Substitutions in a nanobody modelled against Immunity protein 8 from Pleionea

A lone tyrosine stood out among the aliphatic and charged side chains of a mostly helical site on Immunity protein 8, from a polymorphic toxin system of Pleionea. The binder designed against it was a nanobody. Nobody measured binding here, and every structure and outcome below was a computed prediction.

The target sequence: MNDLSLGCADSYPVHDVYTFSDDIERIRVCDHDFEPAIDVHEPAKDGWHGFCLMYHCNLEWCDTEFKIEDLDELIVLLETGAEKAQPSYFDRENCYSLIVFLKEAKSKNRSVSVLKE

The starting nanobody: QVQLQESGGGLVQPGGSLRLSCAASGSTSSINSDGWYRQAPGKQRELVAAIFTADYTYYADSVKGRFTISRDNAKNTVYLQMNSLKPEDTAVYYCTAFVDDDLVEYWGQGTQVTVSS

Predicted complex (target, then binder):
Amino acid sequence: MNDLSLGCADSYPVHDVYTFSDDIERIRVCDHDFEPAIDVHEPAKDGWHGFCLMYHCNLEWCDTEFKIEDLDELIVLLETGAEKAQPSYFDRENCYSLIVFLKEAKSKNRSVSVLKE
Amino acid sequence: QVQLQESGGGLVQPGGSLRLSCAASGSTSSINSDGWYRQAPGKQRELVAAIFTADYTYYADSVKGRFTISRDNAKNTVYLQMNSLKPEDTAVYYCTAFVDDDLVEYWGQGTQVTVSS
Repeated sequence: MNDLSLGCADSYPVHDVYTFSDDIERIRVCDHDFEPAIDVHEPAKDGWHGFCLMYHCNLEWCDTEFKIEDLDELIVLLETGAEKAQPSYFDRENCYSLIVFLKEAKSKNRSVSVLKE
Repeated sequence: QVQLQESGGGLVQPGGSLRLSCAASGSTSSINSDGWYRQAPGKQRELVAAIFTADYTYYADSVKGRFTISRDNAKNTVYLQMNSLKPEDTAVYYCTAFVDDDLVEYWGQGTQVTVSS
């Protein structure tokens, strides 16, 4: 399994770390690389759905690996969120690297899972 | 809606060069990112290059240093300059554009590139 760690991912537990994996390769990102792009999105009137439901509402996420049910949806969230994210600490380039990882996995019809450490 | 049309493919000798073009038409103002994929006979489709900003581009390891992606915003056209071509680069090349307003990645019809003696 190939392993790629970006930015502040080696600073656990100072920063939350997320590992995305597709059984062949994995990428580790930290809160600064990922969360601002997700956090720009608002819930629907009936609450959170899809990836955002898991991200915002799963209090037991840590140390549990979750399959991403709709990889296209996550790519859309990150593409749009990376453009809009405001915090100055957001590492937009590392977020682009995550998007590339997801697109490569999708193009090869591989499932992707995420683990919050 | 966005429509993508590739051009510039063809037959070229090893070591030669080609420039692929991908002209976008329709509602192009919300294109966030562009990409080039390729698929060789009997192989999985692979992401070859992507452009998110003029300052952030991605290249697959197999083409790094030989291929250059660029975008001309005035023409709504993305280019893939392919230098030092190898027989292994033989494939159908597809351009893509992610359109934020539609939350969809659009694909062109593909253009054949053949590198042969």

Numbering runs sequentially along each chain, without an antibody scheme. The tyrosine was target Tyr96, which shared a helical face with Ile99, Val100 and Lys103 and met the binder's CDR2. CDR1 and CDR3 reached the target helix bearing Val76, Glu79, Thr80 and Glu83. Each variant was made from, and compared with, the best design so far, called the template.

The first variant changed serine 33 to tyrosine in CDR1 and tyrosine 56 to glutamine in CDR2. By the model's reckoning, it was a far weaker binder than the starting design. Binder Ser33 had hydrogen-bonded to target Glu79, while binder Tyr56 had lain against target Glu93 and Tyr96 and bonded to Ser97. The variant found no reliable pose. Crowding at 33 or lost ring packing at 56 could have been responsible.

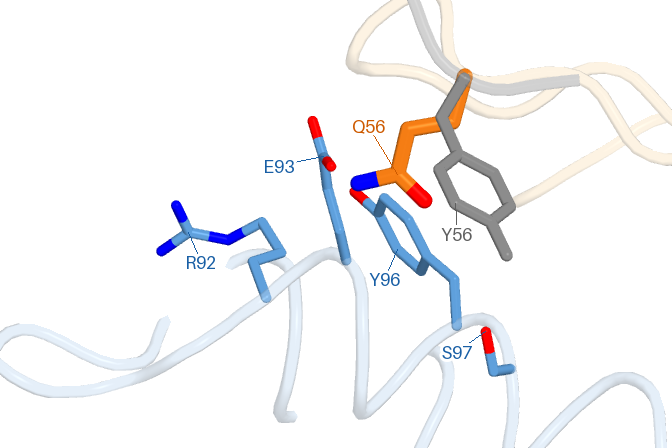
Tyrosine 56 to glutamine, laid onto the earlier pose, with the old side chain gray, the new one orange and target Arg92, Glu93, Tyr96 and Ser97 blue. Each close-up shows one of several predicted models, with close polar atoms joined by dashes; the description keeps to bonds found in a majority of the models.

Leucine 103 to arginine, in CDR3, ranked higher for predicted binding when benchmarked against the template. The leucine had rested on target Val76. Arginine kept that contact and added a hydrogen bond to target Thr80, so its long aliphatic stem apparently did the leucine's job while its tip reached a polar partner. This became the template.

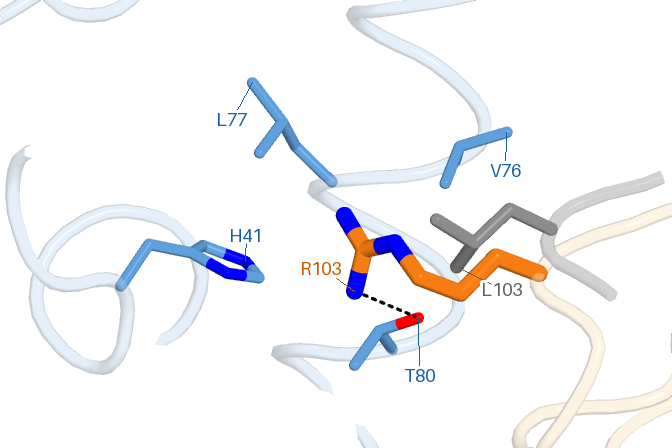
Leucine 103 to arginine, with target His41, Val76, Leu77 and Thr80.

Asparagine 32 to histidine in CDR1, together with aspartate 100 to proline in CDR3, gave a predicted hit comparable to the template. The asparagine had bonded to the backbone of target Glu79 and touched Glu83; histidine bonded to and leaned on Glu79. Proline settled against target Val76 and Thr80, where aspartate had only grazed Thr80 and Lys84. Framework hydrogen bonds to target Ser107 and Lys108 disappeared, however, so gains and losses may have cancelled. Neither substitution was kept.

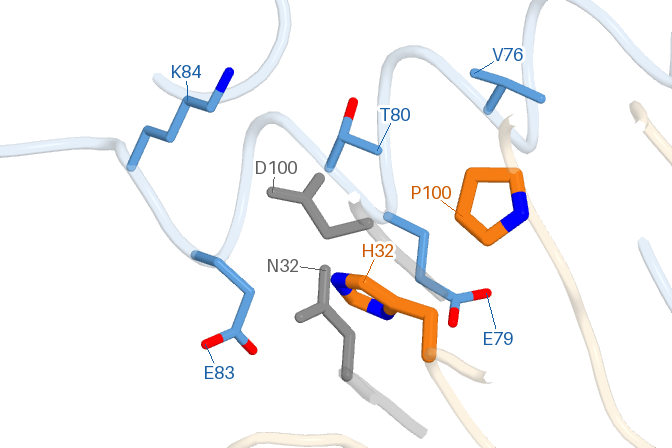
Asparagine 32 to histidine and aspartate 100 to proline, with target Val76, Glu79, Thr80, Glu83 and Lys84.

Phenylalanine 98 to valine, in CDR3, made a far weaker binder than the template in the model's estimate. The ring had covered target Val76 and Glu79, and with valine no dependable pose emerged. A short, branched side chain probably could not span that surface.

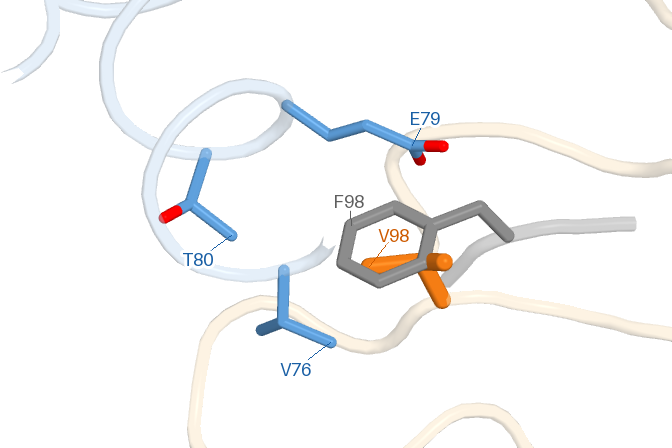
Phenylalanine 98 to valine, with target Val76, Glu79 and Thr80.

Set against the template, threonine 53 to proline in CDR2 ranked higher for predicted binding. Threonine had scarcely reached target Glu83 and Tyr96, whereas proline sat against both. Its compact ring suits an aromatic neighbor, and it may also have stiffened the loop in a useful shape. The proline was carried forward.

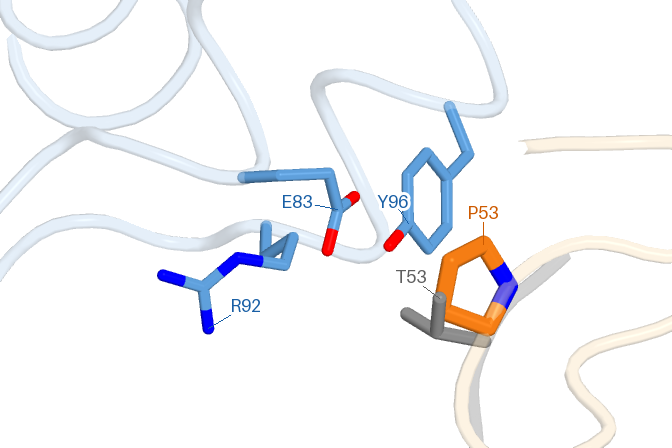
Threonine 53 to proline, with target Glu83, Arg92 and Tyr96.

The binder with proline 53 to tyrosine was a far weaker predicted hit than the template. Tyrosine still touched target Glu83 but had no contact with Tyr96. The larger ring presumably did not fit where proline had, and the backbone restraint went too.

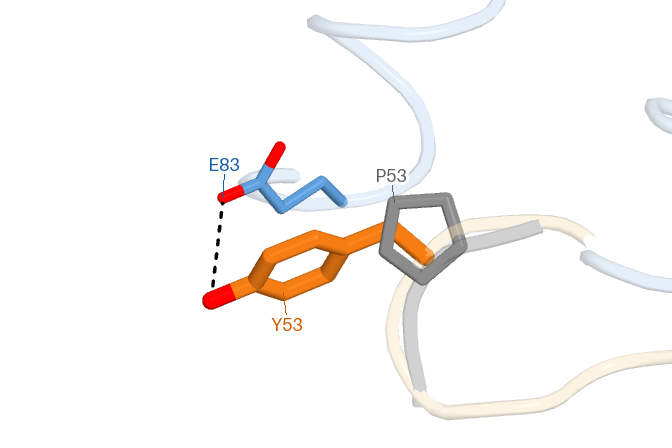
Proline 53 to tyrosine, with the old binder laid onto the new pose, beside target Glu83.

By the model's reckoning, phenylalanine 98 to asparagine bound far more weakly than the template. Asparagine hydrogen-bonded to target Lys103, and binder Glu105 gained a salt bridge to target Lys106, but the ring's packing on target Val76, Glu79 and Thr80 was gone. The new polar contacts evidently did not make up for that broad nonpolar one.

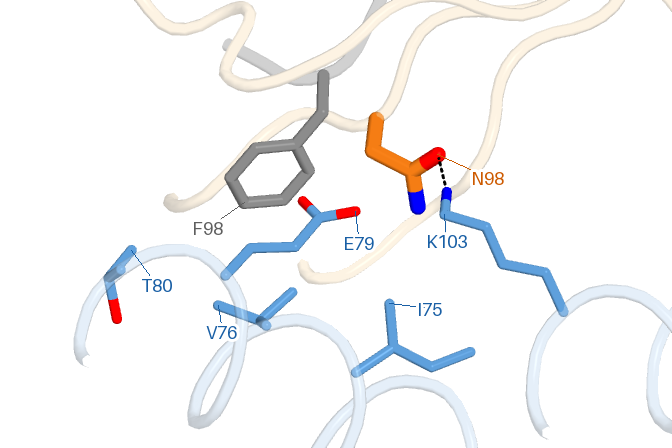
Phenylalanine 98 to asparagine, with target Ile75, Val76, Glu79, Thr80 and Lys103.

Tyrosine 56 to phenylalanine ranked about level with the template for predicted binding. Removing the hydroxyl cost the hydrogen bond to target Ser97, while the ring stayed against target Glu93 and Tyr96. That bond therefore seemed to be worth little. The template was unchanged.

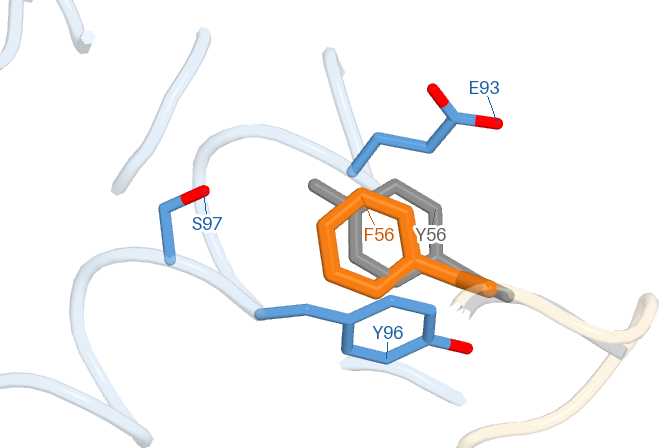
Tyrosine 56 to phenylalanine, with target Glu93, Tyr96 and Ser97.

Phenylalanine 52 to tyrosine, in CDR2, came out as a far weaker predicted hit than the template. The ring still lay on target Tyr96, Ile99 and Val100, and the new hydroxyl bonded to target Lys103, but binder Asn32 lost both its hydrogen bonds to target Glu79. Accommodating the hydroxyl may have disturbed the neighboring loop, or cost more in lost water than the bond repaid.

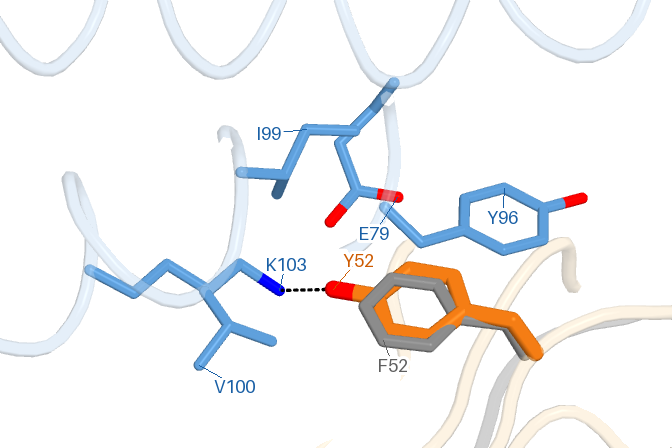
Phenylalanine 52 to tyrosine, with target Glu79, Tyr96, Ile99, Val100 and Lys103.

The model judged phenylalanine 98 to leucine a far weaker binder than the template. In place of the ring's contacts with target Val76, Glu79 and Thr80, there was no trustworthy pose. Since leucine is also sizeable and hydrophobic, the flat shape of phenylalanine appeared to matter.

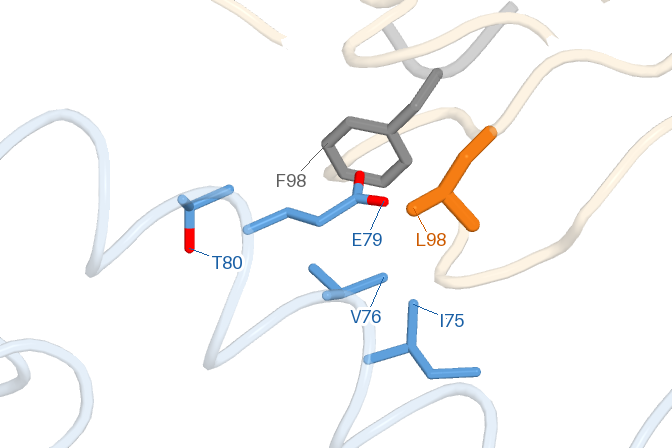
Phenylalanine 98 to leucine, with target Ile75, Val76, Glu79 and Thr80.

Benchmarked against the template, tyrosine 56 to valine combined with aspartate 100 to leucine ranked higher for predicted binding. Valine gave up the bond to target Ser97 but kept the packing on Glu93 and Tyr96. Leucine lay on target Thr80, as aspartate had. It also removed a negative charge that had sat close to target Glu83 in the starting design, a plausible benefit, although neither substitution was tested alone. Both entered the template.

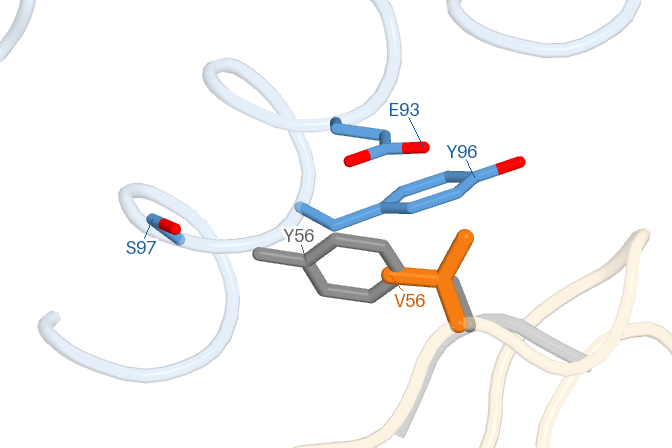
Tyrosine 56 to valine, with target Glu93, Tyr96 and Ser97.

Changing proline 53 to threonine, the original residue, gave a far weaker predicted hit than the template. Proline's firm contact with target Tyr96 dwindled to a graze, and binder Phe52 lost touch with target Ile99. This suggested that proline also helped to position its neighbor.

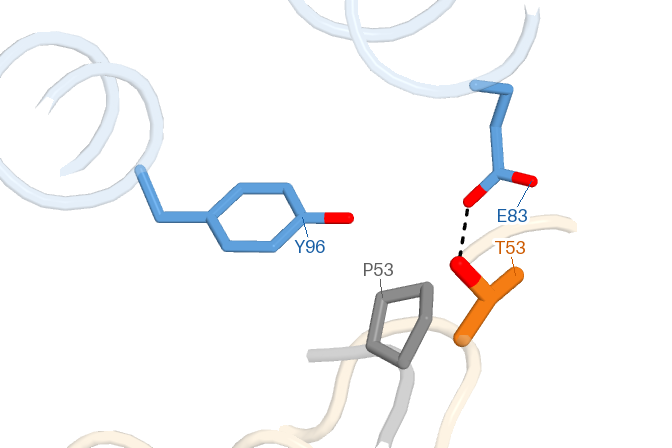
Proline 53 to threonine, with target Glu83 and Tyr96.

In the model's estimate, phenylalanine 98 to tyrosine was a far weaker binder than the template. Phenylalanine had packed across target Val76, Glu79 and Thr80, and one added hydroxyl left the complex without a convincing pose. The position seemed to have no room, or no suitable partner, for a polar tip.

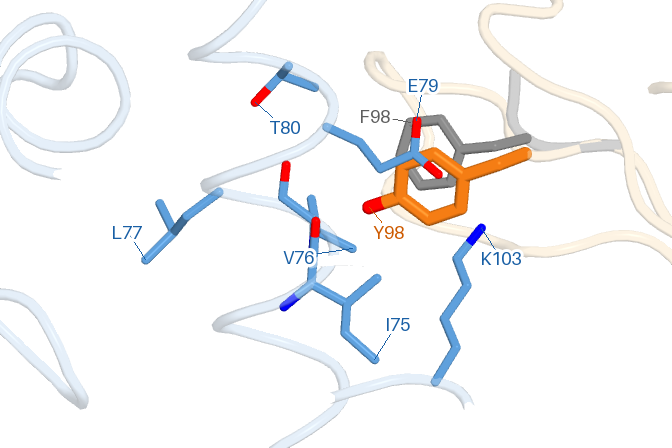
Phenylalanine 98 to tyrosine, laid onto the earlier pose, with target Ile75, Val76, Leu77, Glu79, Thr80 and Lys103.

Alanine 54 to glycine, in CDR2, ranked roughly equal to the template for predicted binding. Neither residue made steady contact with the target, which fitted the result, although binder Arg103 no longer packed against target Thr80. Alanine stayed.

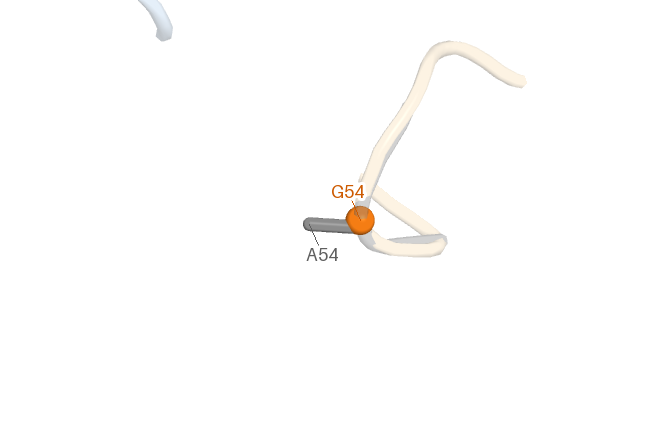
Alanine 54 to glycine, with no target residue near enough to draw.

Phenylalanine 52 to tyrosine, now on the template carrying Val56 and Leu100, was a far weaker predicted hit than that template. Phenylalanine had lain on target Tyr96, Ile99 and Val100, and this time tyrosine yielded no reliable pose. With the same result in two backgrounds, the hydroxyl looked poorly suited to this hydrophobic patch.

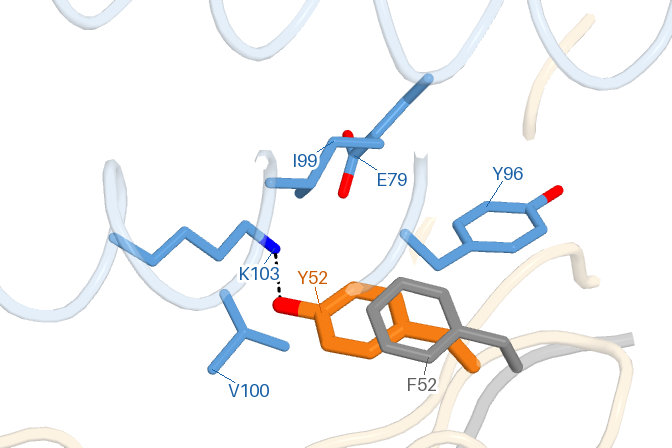
Phenylalanine 52 to tyrosine, with target Glu79, Tyr96, Ile99, Val100 and Lys103.

By the model's reckoning, serine 33 to histidine with valine 56 to methionine made a weaker binder than the template. Histidine kept serine's bond to target Glu79, packed against it and added a bond to target Lys103, while binder Asn32 lost its own bond to Glu79. Methionine touched target Glu93 and Tyr96, as valine had. The contacts did not clearly explain the decline or show which substitution caused it.

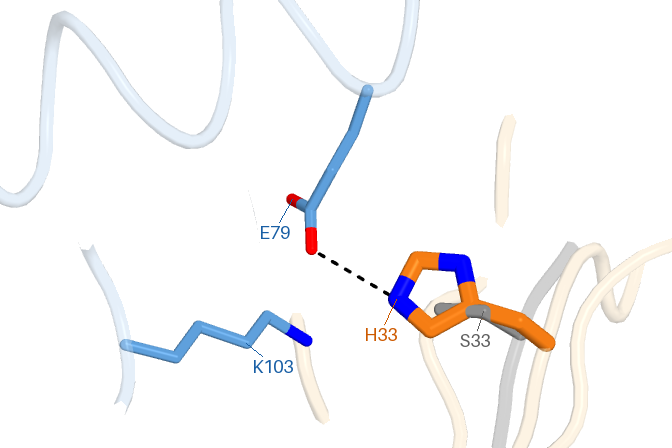
Serine 33 to histidine, with target Glu79 and Lys103.

Compared with the template, phenylalanine 52 to valine ranked lower for predicted binding. Valine reached only target Tyr96, leaving Ile99 and Val100, and binder Val56 also lost contact with Tyr96. A new bond from binder Asn32 to that tyrosine did not compensate. Valine was probably too small to fill the patch.

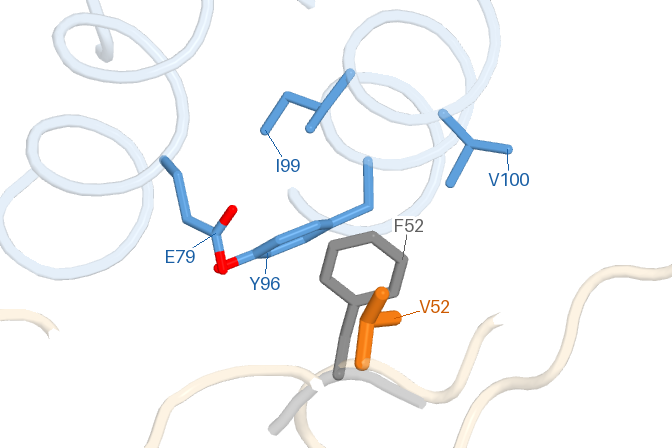
Phenylalanine 52 to valine, with target Glu79, Tyr96, Ile99 and Val100.

The binder with asparagine 32 to lysine and leucine 100 to tyrosine was a far weaker predicted hit than the template. Lysine traded the hydrogen bond to target Glu79 for a salt bridge with Glu83. Tyrosine merely brushed target Thr80 and Glu83, and binder Phe98 and Arg103 both came off Thr80. Loosened CDR3 packing may have outweighed the salt bridge, but the two substitutions could not be separated.

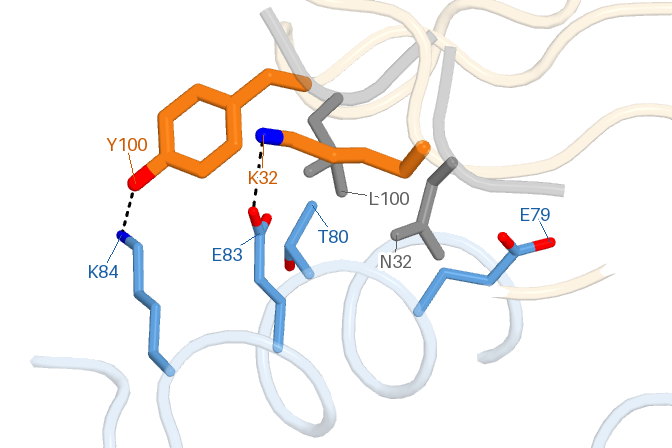
Leucine 100 to tyrosine and asparagine 32 to lysine, with target Glu79, Thr80, Glu83 and Lys84.

The best design overall thus carried Pro53, Val56, Leu100 and Arg103. It ranked far above the start for predicted binding, and its interface was modelled with confidence.

The final nanobody: QVQLQESGGGLVQPGGSLRLSCAASGSTSSINSDGWYRQAPGKQRELVAAIFPADVTYYADSVKGRFTISRDNAKNTVYLQMNSLKPEDTAVYYCTAFVLDDRVEYWGQGTQVTVSS

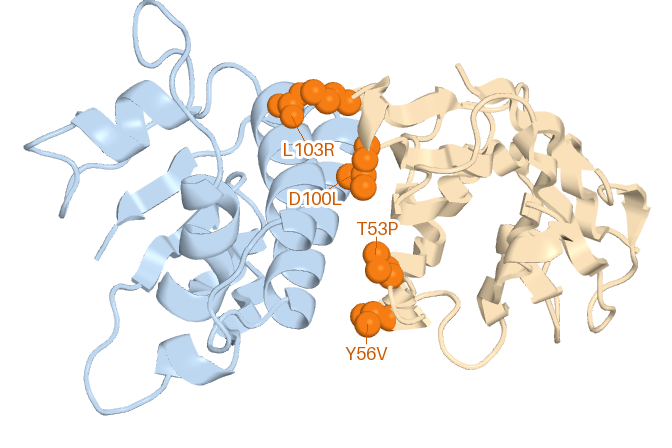
The final complex, with the target pale blue, the binder pale orange and the side chains that differ from the start as orange spheres.

For this target, the predictions favored two plain phenylalanines as binder anchors: Phe52 on target Tyr96, Ile99 and Val100, and Phe98 on target Val76, Glu79 and Thr80. They also favored proline at binder position 53, against target Tyr96, and arginine at 103, spanning target Val76 and Thr80. Valine at 56 and leucine at 100 were favored as a pair, and 56 appeared to need packing more than a hydroxyl. Small polar residues at binder positions 32 and 33 bonded to target Glu79, though their replacements were never tested alone. The framework contacts near target Ser107 and Lys108, and the salt bridge from binder Glu105 to target Lys103, were present but never directly varied.

The predictions argued against shrinking either anchor, adding a hydroxyl to it, or giving up Pro53. They also suggested caution about chasing new hydrogen bonds or salt bridges at the expense of snug nonpolar packing on the two helices.